# Refining an antibody against a Bacillales head decoration protein

The target is the head decoration protein from Bacillales: MAESLIQTNSVTFDNLIAGHSEIVTDGITLKAGQAYLKGSVIGLTTATPKGSLVDSTKSDGTQTPYGILTEDVDATTADAPGVVYVRGEFNESKLIFGGTDTIATHKKSLRNAGIITRKTKKA

The starting antibody Fv, with its heavy chain (HC) and light chain (LC) each numbered sequentially: VH: EVQLVESGGGLVQPGGSLRLSCAASGFNFYGSIIHWVRQAPGKGLEWVAKISVISQKSYYADSVKGRFTISADTSKNTAYLQMNSLRAEDTAVYYCSRQSVDIGSPVPDYWGQGTLVTVSS VL: DIQMTQSPSSLSASVGDRVTITCRASQDISDELAWYQQKPGKAPKLLIYSADTLQSGVPSRFSGSRSGTDFTLTISSLQPEDFATYYCQQNYDLTAWTFGQGTKVEIK

Predicted structure:
């Protein structure tokens, strides 16, 4: 994954000076059968909550964003633990969505969840 | 656009070896799971192997375990199937297919054209 | 291994007909079933995954359903381009995927 979020994550004792960081994380279980990359927008199933790539065509709860995956996770043959950002500010061009979804599909729901997305523009 | 191009098939004697290649383009190869699936002439589909490219972990059907090795080279965006100790029952068209992180499908959503392997004396 | 039994093995139908293909799993597989279309000399094409989710770009005349361990692919109005062999595939056992034996659909 590229660097826009990493810039905020490299802060050390200067976190006190950058006390405007609103990054919050949560632990989740990622559903077996797939691999997941950093920046994936994850929805959770409603019943026993398991994460998979958000897909607006679903009805099991994974149609709605829960968070953004913080690192790559291999769940190819078994459920695997993952950590998602549930609050913060993120570069839209680094987000990964399921099916044919785009940032336009999920921007409002991400905002409602406390996840702000921003475009990167050339000068 | 997504492309998977298999190569390396041909005629080989029993006990011989072949290496199949699956050259990928148009998608994030690093984030993918790559599968090999084969189809014997006039028969149905049989899953052979898969590799998770991010972890380089590989998995095999019992029928090929110990004889076949799947691998992935991210610098070339290419997956391979090394087939050793070939038997007549390995005769098939071999397809590579991808399961992409960009789609979220739990099964392969794109397949190559296939390459024919014939194992015959 | 989980056995997938398709029926019928072949059928003939006319353009416009409703076509139904059934696949039965030898055990519970939840909704972990996909349907593929394969035309002669071509690679399989994904139609449906998770029992009833239509793959992007697949015509809406294709649909899938599940009742217990019985799964159904339906073509609501058969078109000339639907001449093909159809396979179901379970992805419940992540270390041993299995396919049904196929159903050949012939257009009269």
């Amino acid at each position: 994954m590229a660097e826009s979020l990493i810039q905020t994550n490299s802060v050390t004792f200067d976190n006190l000076i950058a006390g405007h960081s609103e990054i919050v994380t949560d632990g989740i279980t990622l559903k077996a059968g797939q691999a997941y990359l950093k920046g994936s927008v994850i929805g959770l199933t409603t019943a026993t909550p398991k994460g998979s790539l958000v897909d607006s065509t679903k009805s099991d709860g994974t149609q709605t964003p829960y968070g953004i995956l913080t690192e790559d996770v291999d769940a190819t043959t078994a459920d695997a633990p993952g950590v998602v950002y549930v609050r913060g500010e993120f570069n839209e061009s680094k987000l990964i969505f399921g099916g044919t979804d785009t940032i336009a599909t999920h921007k409002k729901s991400l905002r409602n969840a406390g996840i702000i997305t921003r475009k990167t523009k050339k000068a | 656009e997504v492309q998977l191009v298999e190569s390396g098939g041909g005629l080989v004697q029993p006990g011989g070896s072949l290496r199949l290649s699956c050259a990928a383009s148009g998608f994030n190869f690093y984030g993918s799971i790559i599968h090999w699936v084969r189809q014997a002439p006039g028969k149905g589909l049989e899953w052979v192997a898969k590799i998770s490219v991010i972890s380089q972990k590989s998995y095999y059907a019992d029928s090929v375990k110990g004889r076949f090795t799947i691998s992935a080279d991210t610098s070339k965006n290419t997956a391979y199937l090394q087939m050793n100790s070939l038997r007549a029952e390995d005769t098939a068209v071999y397809y590579c297919s991808r399961q992409s992180v960009d789609i979220g499908s739990p099964v392969p959503d794109y397949w190559g054209q296939g390459t024919l392997v014939t194992v015959s004396s | 291994d989980i056995q997938m039994t398709q029926s019928p093995s072949s059928l003939s139908a006319s353009v416009g007909d409703r076509v139904t293909i059934t696949c039965r799993a030898s055990q519970d597989i939840s909704d972990e079933l996909a349907w593929y279309q394969q035309k002669p000399g071509k690679a399989p094409k994904l139609l449906i995954y998770s029992a009833d989710t239509l793959q992007s770009g697949v015509p809406s005349r294709f649909s899938g359903s599940r009742s217990g361990t019985d799964f159904t692919l339906t073509i609501s109005s058969l078109q000339p381009e639907d001449f093909a062999t159809y396979y179901c595939q379970q992805n419940y056992d992540l270390t041993a995927w299995t396919f049904g034996q196929g159903t050949k659909v012939e257009i009269k």

Every structure and effect described here is computed rather than measured, with outcomes resting on how a model rates the predicted interface.

Round 1. The swaps are HC S52A+D102Y+S105D. HC S52 hydrogen-bonds to target D74 and T76, HC D102 grazes target L53 and the I96 to G99 stretch, and HC S105 brushes target Q34. Once assessed, the variant is predicted to outperform the starting design, and it becomes the running best. HC A52 gives up serine's bonds, while HC Y102 takes over from HC I103 in bonding, backbone to backbone, with target G99. The HC S100 backbone now bonds to target Q34 and HC P106 rests on target G33, though the salt bridge from LC E32 to target K31 disappears, as does the HC V101 contact with target L37. A better-seated CDR-H3 loop may outweigh those losses.

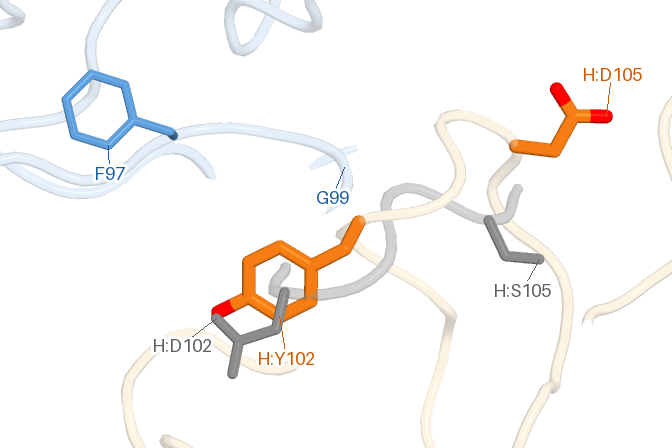
HC D102Y+S105D near target F97 and G99, with the old binder overlaid on the new pose, old side chains gray, new ones orange and target residues blue. The close-ups each come from a single predicted structure, whose polar contacts are dashed; the text goes by what most predictions agree on, which may be fewer bonds.

Round 2. HC P108L and LC D31N change two residues with no stable hold on the target. If they are introduced, binding is predicted to improve, so both are kept. Neither new residue makes steady contact either, leaving the gain unexplained. Freeing the backbone from proline or removing a negative charge might help indirectly.

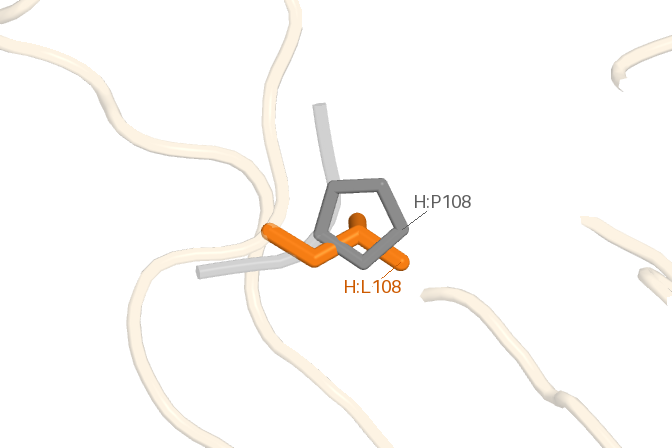
HC P108L, with no target residue near enough to draw.

Round 3. In HC G31W+S100G+D105Y, the glycine lightly touches target A35 and L37, while the other two positions bond to target Q34 through their backbones. Predicted binding goes down sharply, and the swaps are dropped. The model cannot place this variant reliably, so its contacts are unknown. Tryptophan may be too large for the glycine's spot, but either CDR-H3 swap could also be responsible.

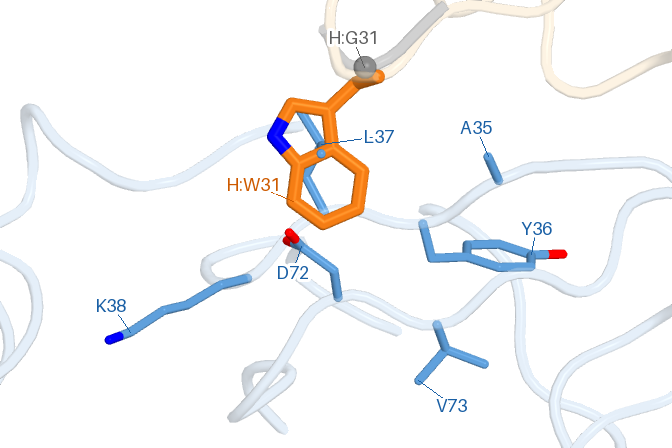
HC G31W, overlaid on the earlier design's pose, near target A35, L37 and D72.

Round 4. HC Y59H and LC T95D alter two residues that lean on target T77, the tyrosine also hydrogen-bonding to it. Per the model, the pair probably lowers affinity, and the running best stands. Both replacements still touch target T77, but the hydrogen bond is gone. Histidine may lack the necessary reach, and aspartate may pay a price for shedding water without a positive partner.

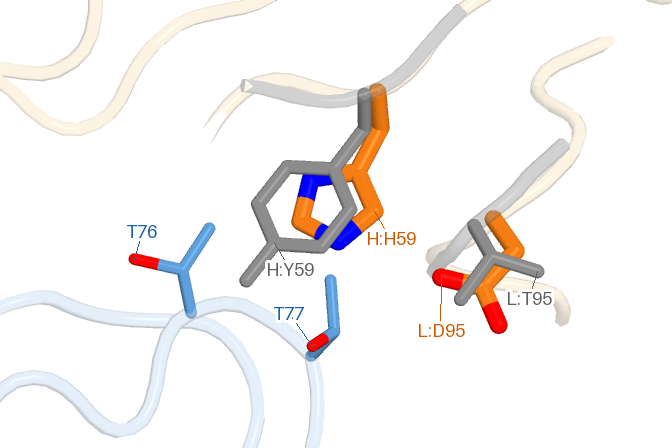
HC Y59H and LC T95D beside target T76 and T77.

Round 5. Next comes HC S55N+S100T+Y102T. HC S55 sits against target D74 and bonds to it, while the backbones of HC S100 and Y102 bond to target Q34 and G99 respectively. One would expect this variant to bind more weakly than the running best, so it is set aside. HC N55 and T102 preserve the old contacts, but HC T100 loses its bond. Threonine's branch near the backbone may shift the loop away from target Q34.

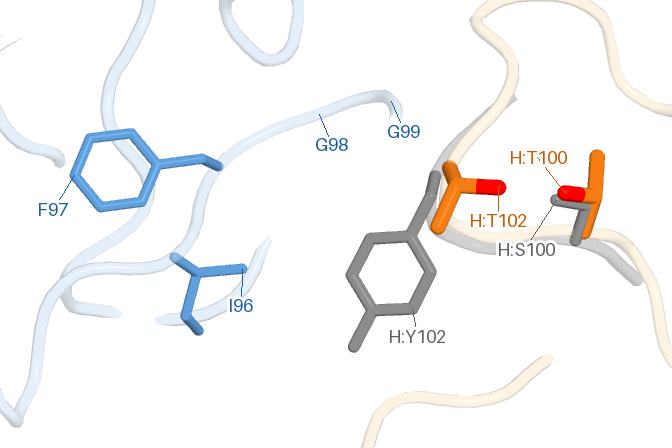
HC S100T+Y102T, shown with target I96, F97, G98 and G99.

Round 6. HC G31M+D105N replaces the glycine next to target A35 and L37 and an aspartate whose backbone bonds to target Q34. In the modelled assessment, this binder falls far short of the running best and is discarded. No trustworthy pose emerges. Since round 3 changes both of these positions too, either could be the sensitive one.

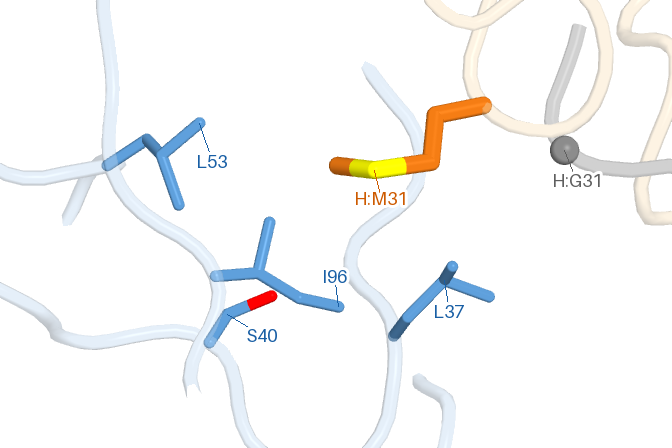
HC G31M, shown with target L37, S40, L53 and I96.

Round 7. The pair HC V101Q+G104S lies in CDR-H3, where the valine skims target Q34 and L53 and the glycine's backbone bonds to target Q34. With these swaps in place, binding is expected to improve, and both join the running best. HC Q101 stays as loosely engaged as the valine. HC S104 keeps the backbone bond and adds a hydrogen bond to target K58. A small hydroxyl suits a lysine neighbor and plausibly explains the gain, although neither swap is tested alone.

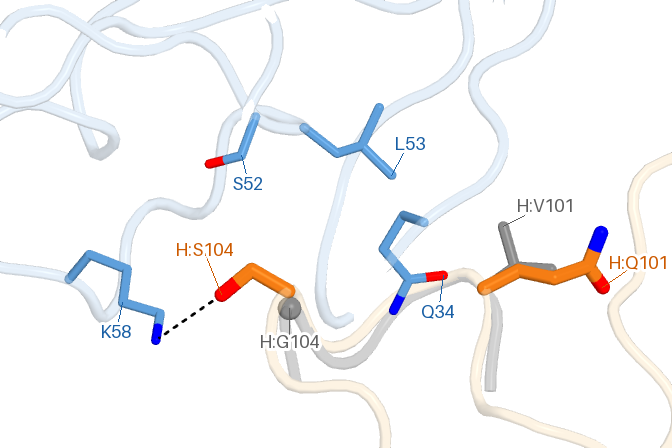
HC V101Q+G104S among target Q34, S52, L53 and K58.

Round 8. HC Y102N+P106H exchanges the tyrosine whose backbone pairs with target G99 and a proline now only grazing target G33 and Q34. Computed binding drops steeply, so neither swap stays. HC N102 retains the backbone pairing, and HC H106 even bonds to the backbone of target A32 and presses on target G33. However, HC Q99 and S100 both lose their bonds to target Q34, suggesting that this network matters more than the added contacts.

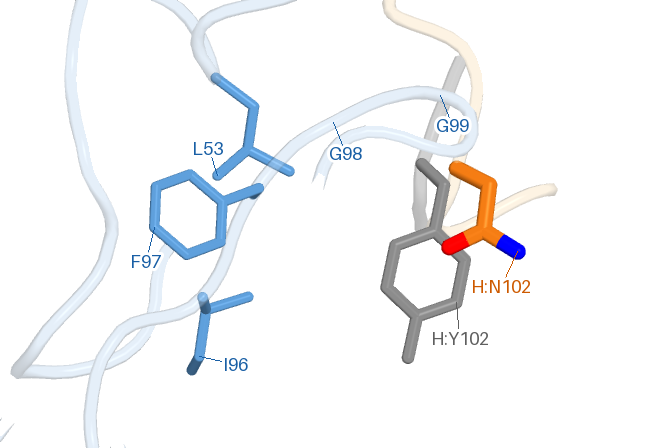
HC Y102N beside target L53 and I96 to G99.

Round 9. This round combines HC G31S+I33V with LC L94I. The glycine borders target A35 and L37, HC I33 nestles against target Q34, A35 and T76, and LC L94 covers target A32, G33 and T77. According to the model, the trio probably lowers affinity a great deal, and it is not kept. The pose is too uncertain to interpret. Another lost pose with HC G31 replaced suggests that glycine's size or flexibility matters, though reshaping two snug hydrophobic residues could also hurt.

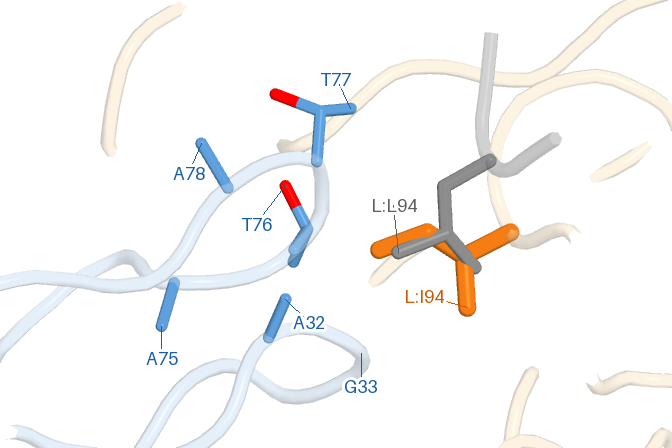
LC L94I near target A32, G33 and T77.

Round 10. HC Y30K and LC T95V replace a tyrosine that lies on target L37 and bonds to target D72, and a threonine that touches target T77. One would expect weaker binding from this variant, so the running best is unchanged. HC K30 forms a salt bridge with target D72 but no longer covers target L37, while LC V95 keeps its contact. The charge pair may not repay the lost packing, or the threonine's hydroxyl may be missed.

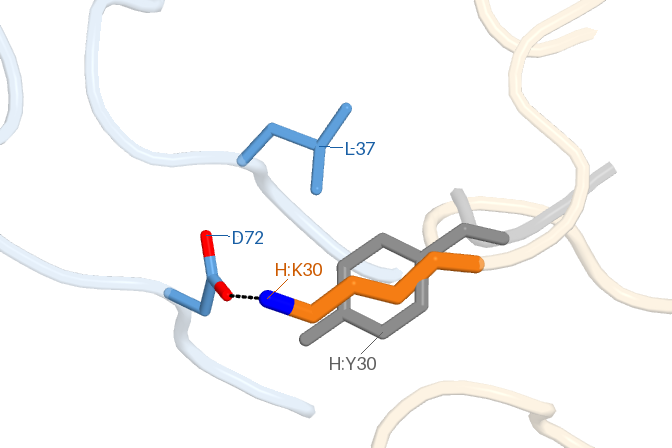
HC Y30K with target L37 and D72.

Round 11. HC Y30I+S100M removes the same tyrosine from target L37 and D72, along with a serine whose backbone bonds to target Q34. On assessment, the binder is predicted to underperform the running best by a wide margin and is dropped. HC I30 makes no lasting contact, and HC M100 and S104 lose their backbone bonds to target Q34. HC I54 slides from target A35 and D74 to D72, and HC Y102 picks up target I96. The grip seems to be disturbed across several loops.

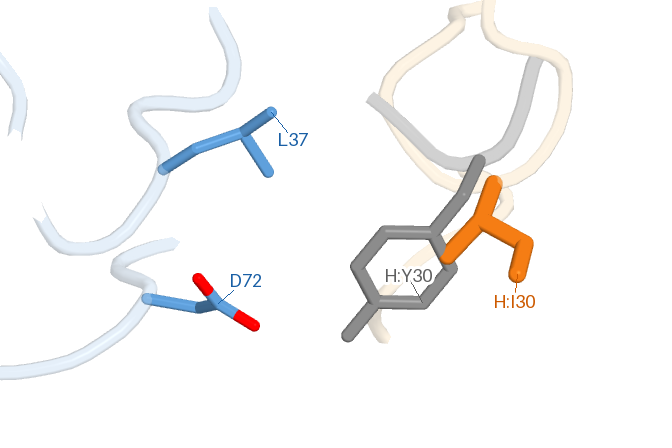
HC Y30I with target L37 and D72.

Round 12. The swaps are HC I33L+Q99S+S104E. All three old residues contact target Q34; the isoleucine also touches target A35 and T76, the glutamine bonds to the target G33 backbone, and the serine to target K58. If they are swapped, binding is predicted to weaken greatly, so the running best remains. HC E104 gains salt bridges with target K31 and K58 but approaches the like-charged target D60. HC S99 loses both glutamine bonds, HC L33 leaves target A35, and HC Y102 unpairs from target G99. New contacts, including those of HC Q101 with target Y36 and S40, apparently cannot compensate.

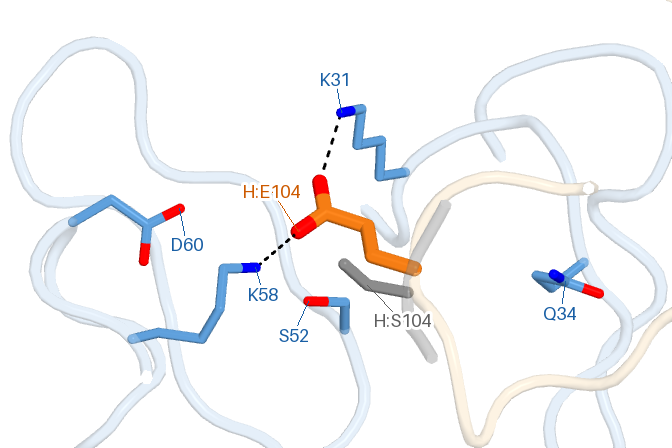
HC S104E among target K31, Q34, K58 and D60.

Round 13. HC Y30R+Y102T changes two tyrosines, the first contacting target L37 and D72, the second paired with the target G99 backbone. Predicted binding stays about level, and the swaps are not adopted. HC R30 trades the old contacts for a salt bridge with target D72, while HC T102 keeps the backbone bond and settles against target G99. Both may be tolerable substitutes, or their effects may cancel.

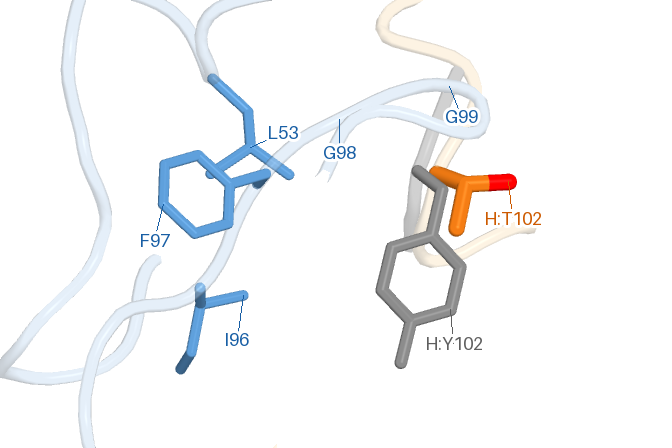
HC Y102T beside target L53 and I96 to G99.

Round 14. In HC G31M+I54L+Y59K, the glycine is close to target A35 and L37, the isoleucine fits against target A35 and D74, and the tyrosine rests on target T77. Per the model, affinity probably falls a long way, and the variant is rejected. There is no dependable pose to inspect. Replacing HC G31 is the one feature shared by every lost pose so far, making it the leading suspect.

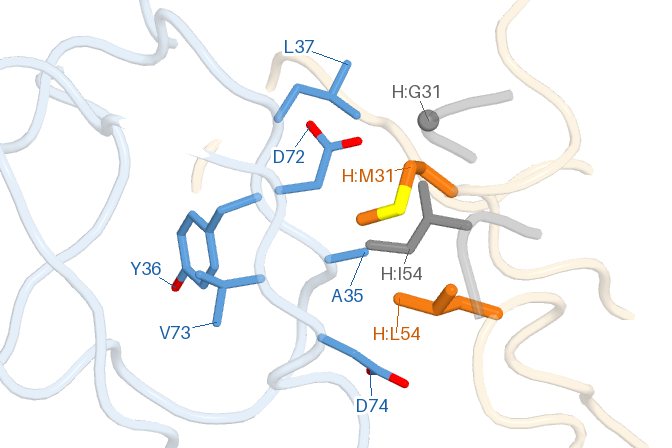
HC G31M+I54L, shown with target A35, L37, D72 and D74.

Round 15. HC I54L+K57S+P106G changes the isoleucine on target A35 and D74, a lysine just reaching target D74, and the proline skimming target G33 and Q34. One would expect this variant to bind far more weakly, and it is not carried forward. HC L54 preserves the packing and HC S57 adds a bond to target D74, but HC G106 loses touch. HC Q99 and D105 lose bonds to target Q34, and HC S104 loses its bond to target K58. As in round 8, removing the proline may deprive CDR-H3 of a brace.

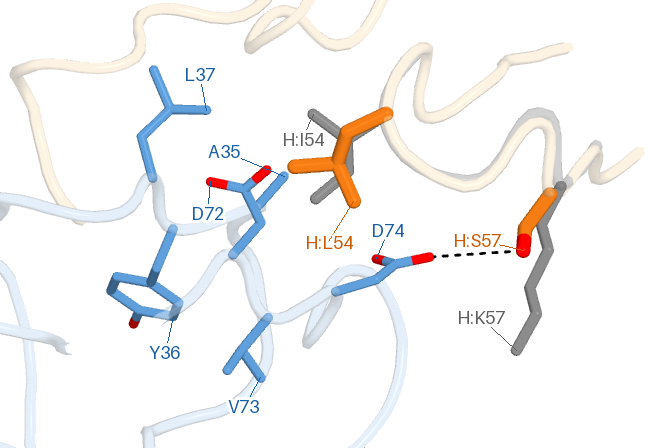
HC I54L+K57S near target A35, D72 and D74.

The best design overall comes from round 7 and is predicted to bind far better than the start. It carries HC S52A+V101Q+D102Y+G104S+S105D+P108L and LC D31N.

Its sequence is: VH: EVQLVESGGGLVQPGGSLRLSCAASGFNFYGSIIHWVRQAPGKGLEWVAKIAVISQKSYYADSVKGRFTISADTSKNTAYLQMNSLRAEDTAVYYCSRQSQYISDPVLDYWGQGTLVTVSS VL: DIQMTQSPSSLSASVGDRVTITCRASQDISNELAWYQQKPGKAPKLLIYSADTLQSGVPSRFSGSRSGTDFTLTISSLQPEDFATYYCQQNYDLTAWTFGQGTKVEIK

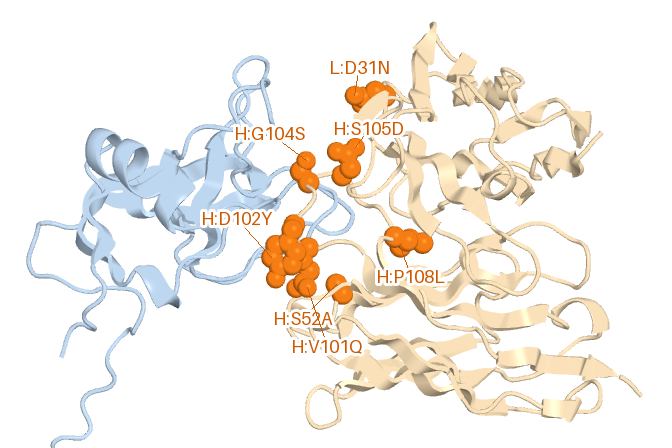
The whole final complex, with the target pale blue, the binder pale orange and side chains that differ from the start as orange spheres.

The predictions favor a CDR-H3 shaped around target Q34, which bonds to HC Q99 and the backbones of HC S100, I103, S104 and D105. That argues for glutamine at HC 99, serine at HC 100, proline at HC 106, and a small polar side chain at HC 104 to meet target K58. HC 102 pairs with target G99 through its backbone and seems more tolerant of change.

Around that center, the favored design places hydrophobic HC I33, HC I54 and LC L94 against the target's A32 to A35 and D74 to T77 loop segments, with polar HC S55 bonding to target D74. Tyrosine at HC 30 serves both target L37 and D72, though arginine may be acceptable, and HC Y59 and LC T95 flank target T77.

Because swaps always come in groups, these preferences are inferences. The predictions weigh against replacing HC G31 or P106, shortening HC Q99, enlarging HC S100, or gaining a salt bridge or hydrogen bond at the expense of the network around target Q34.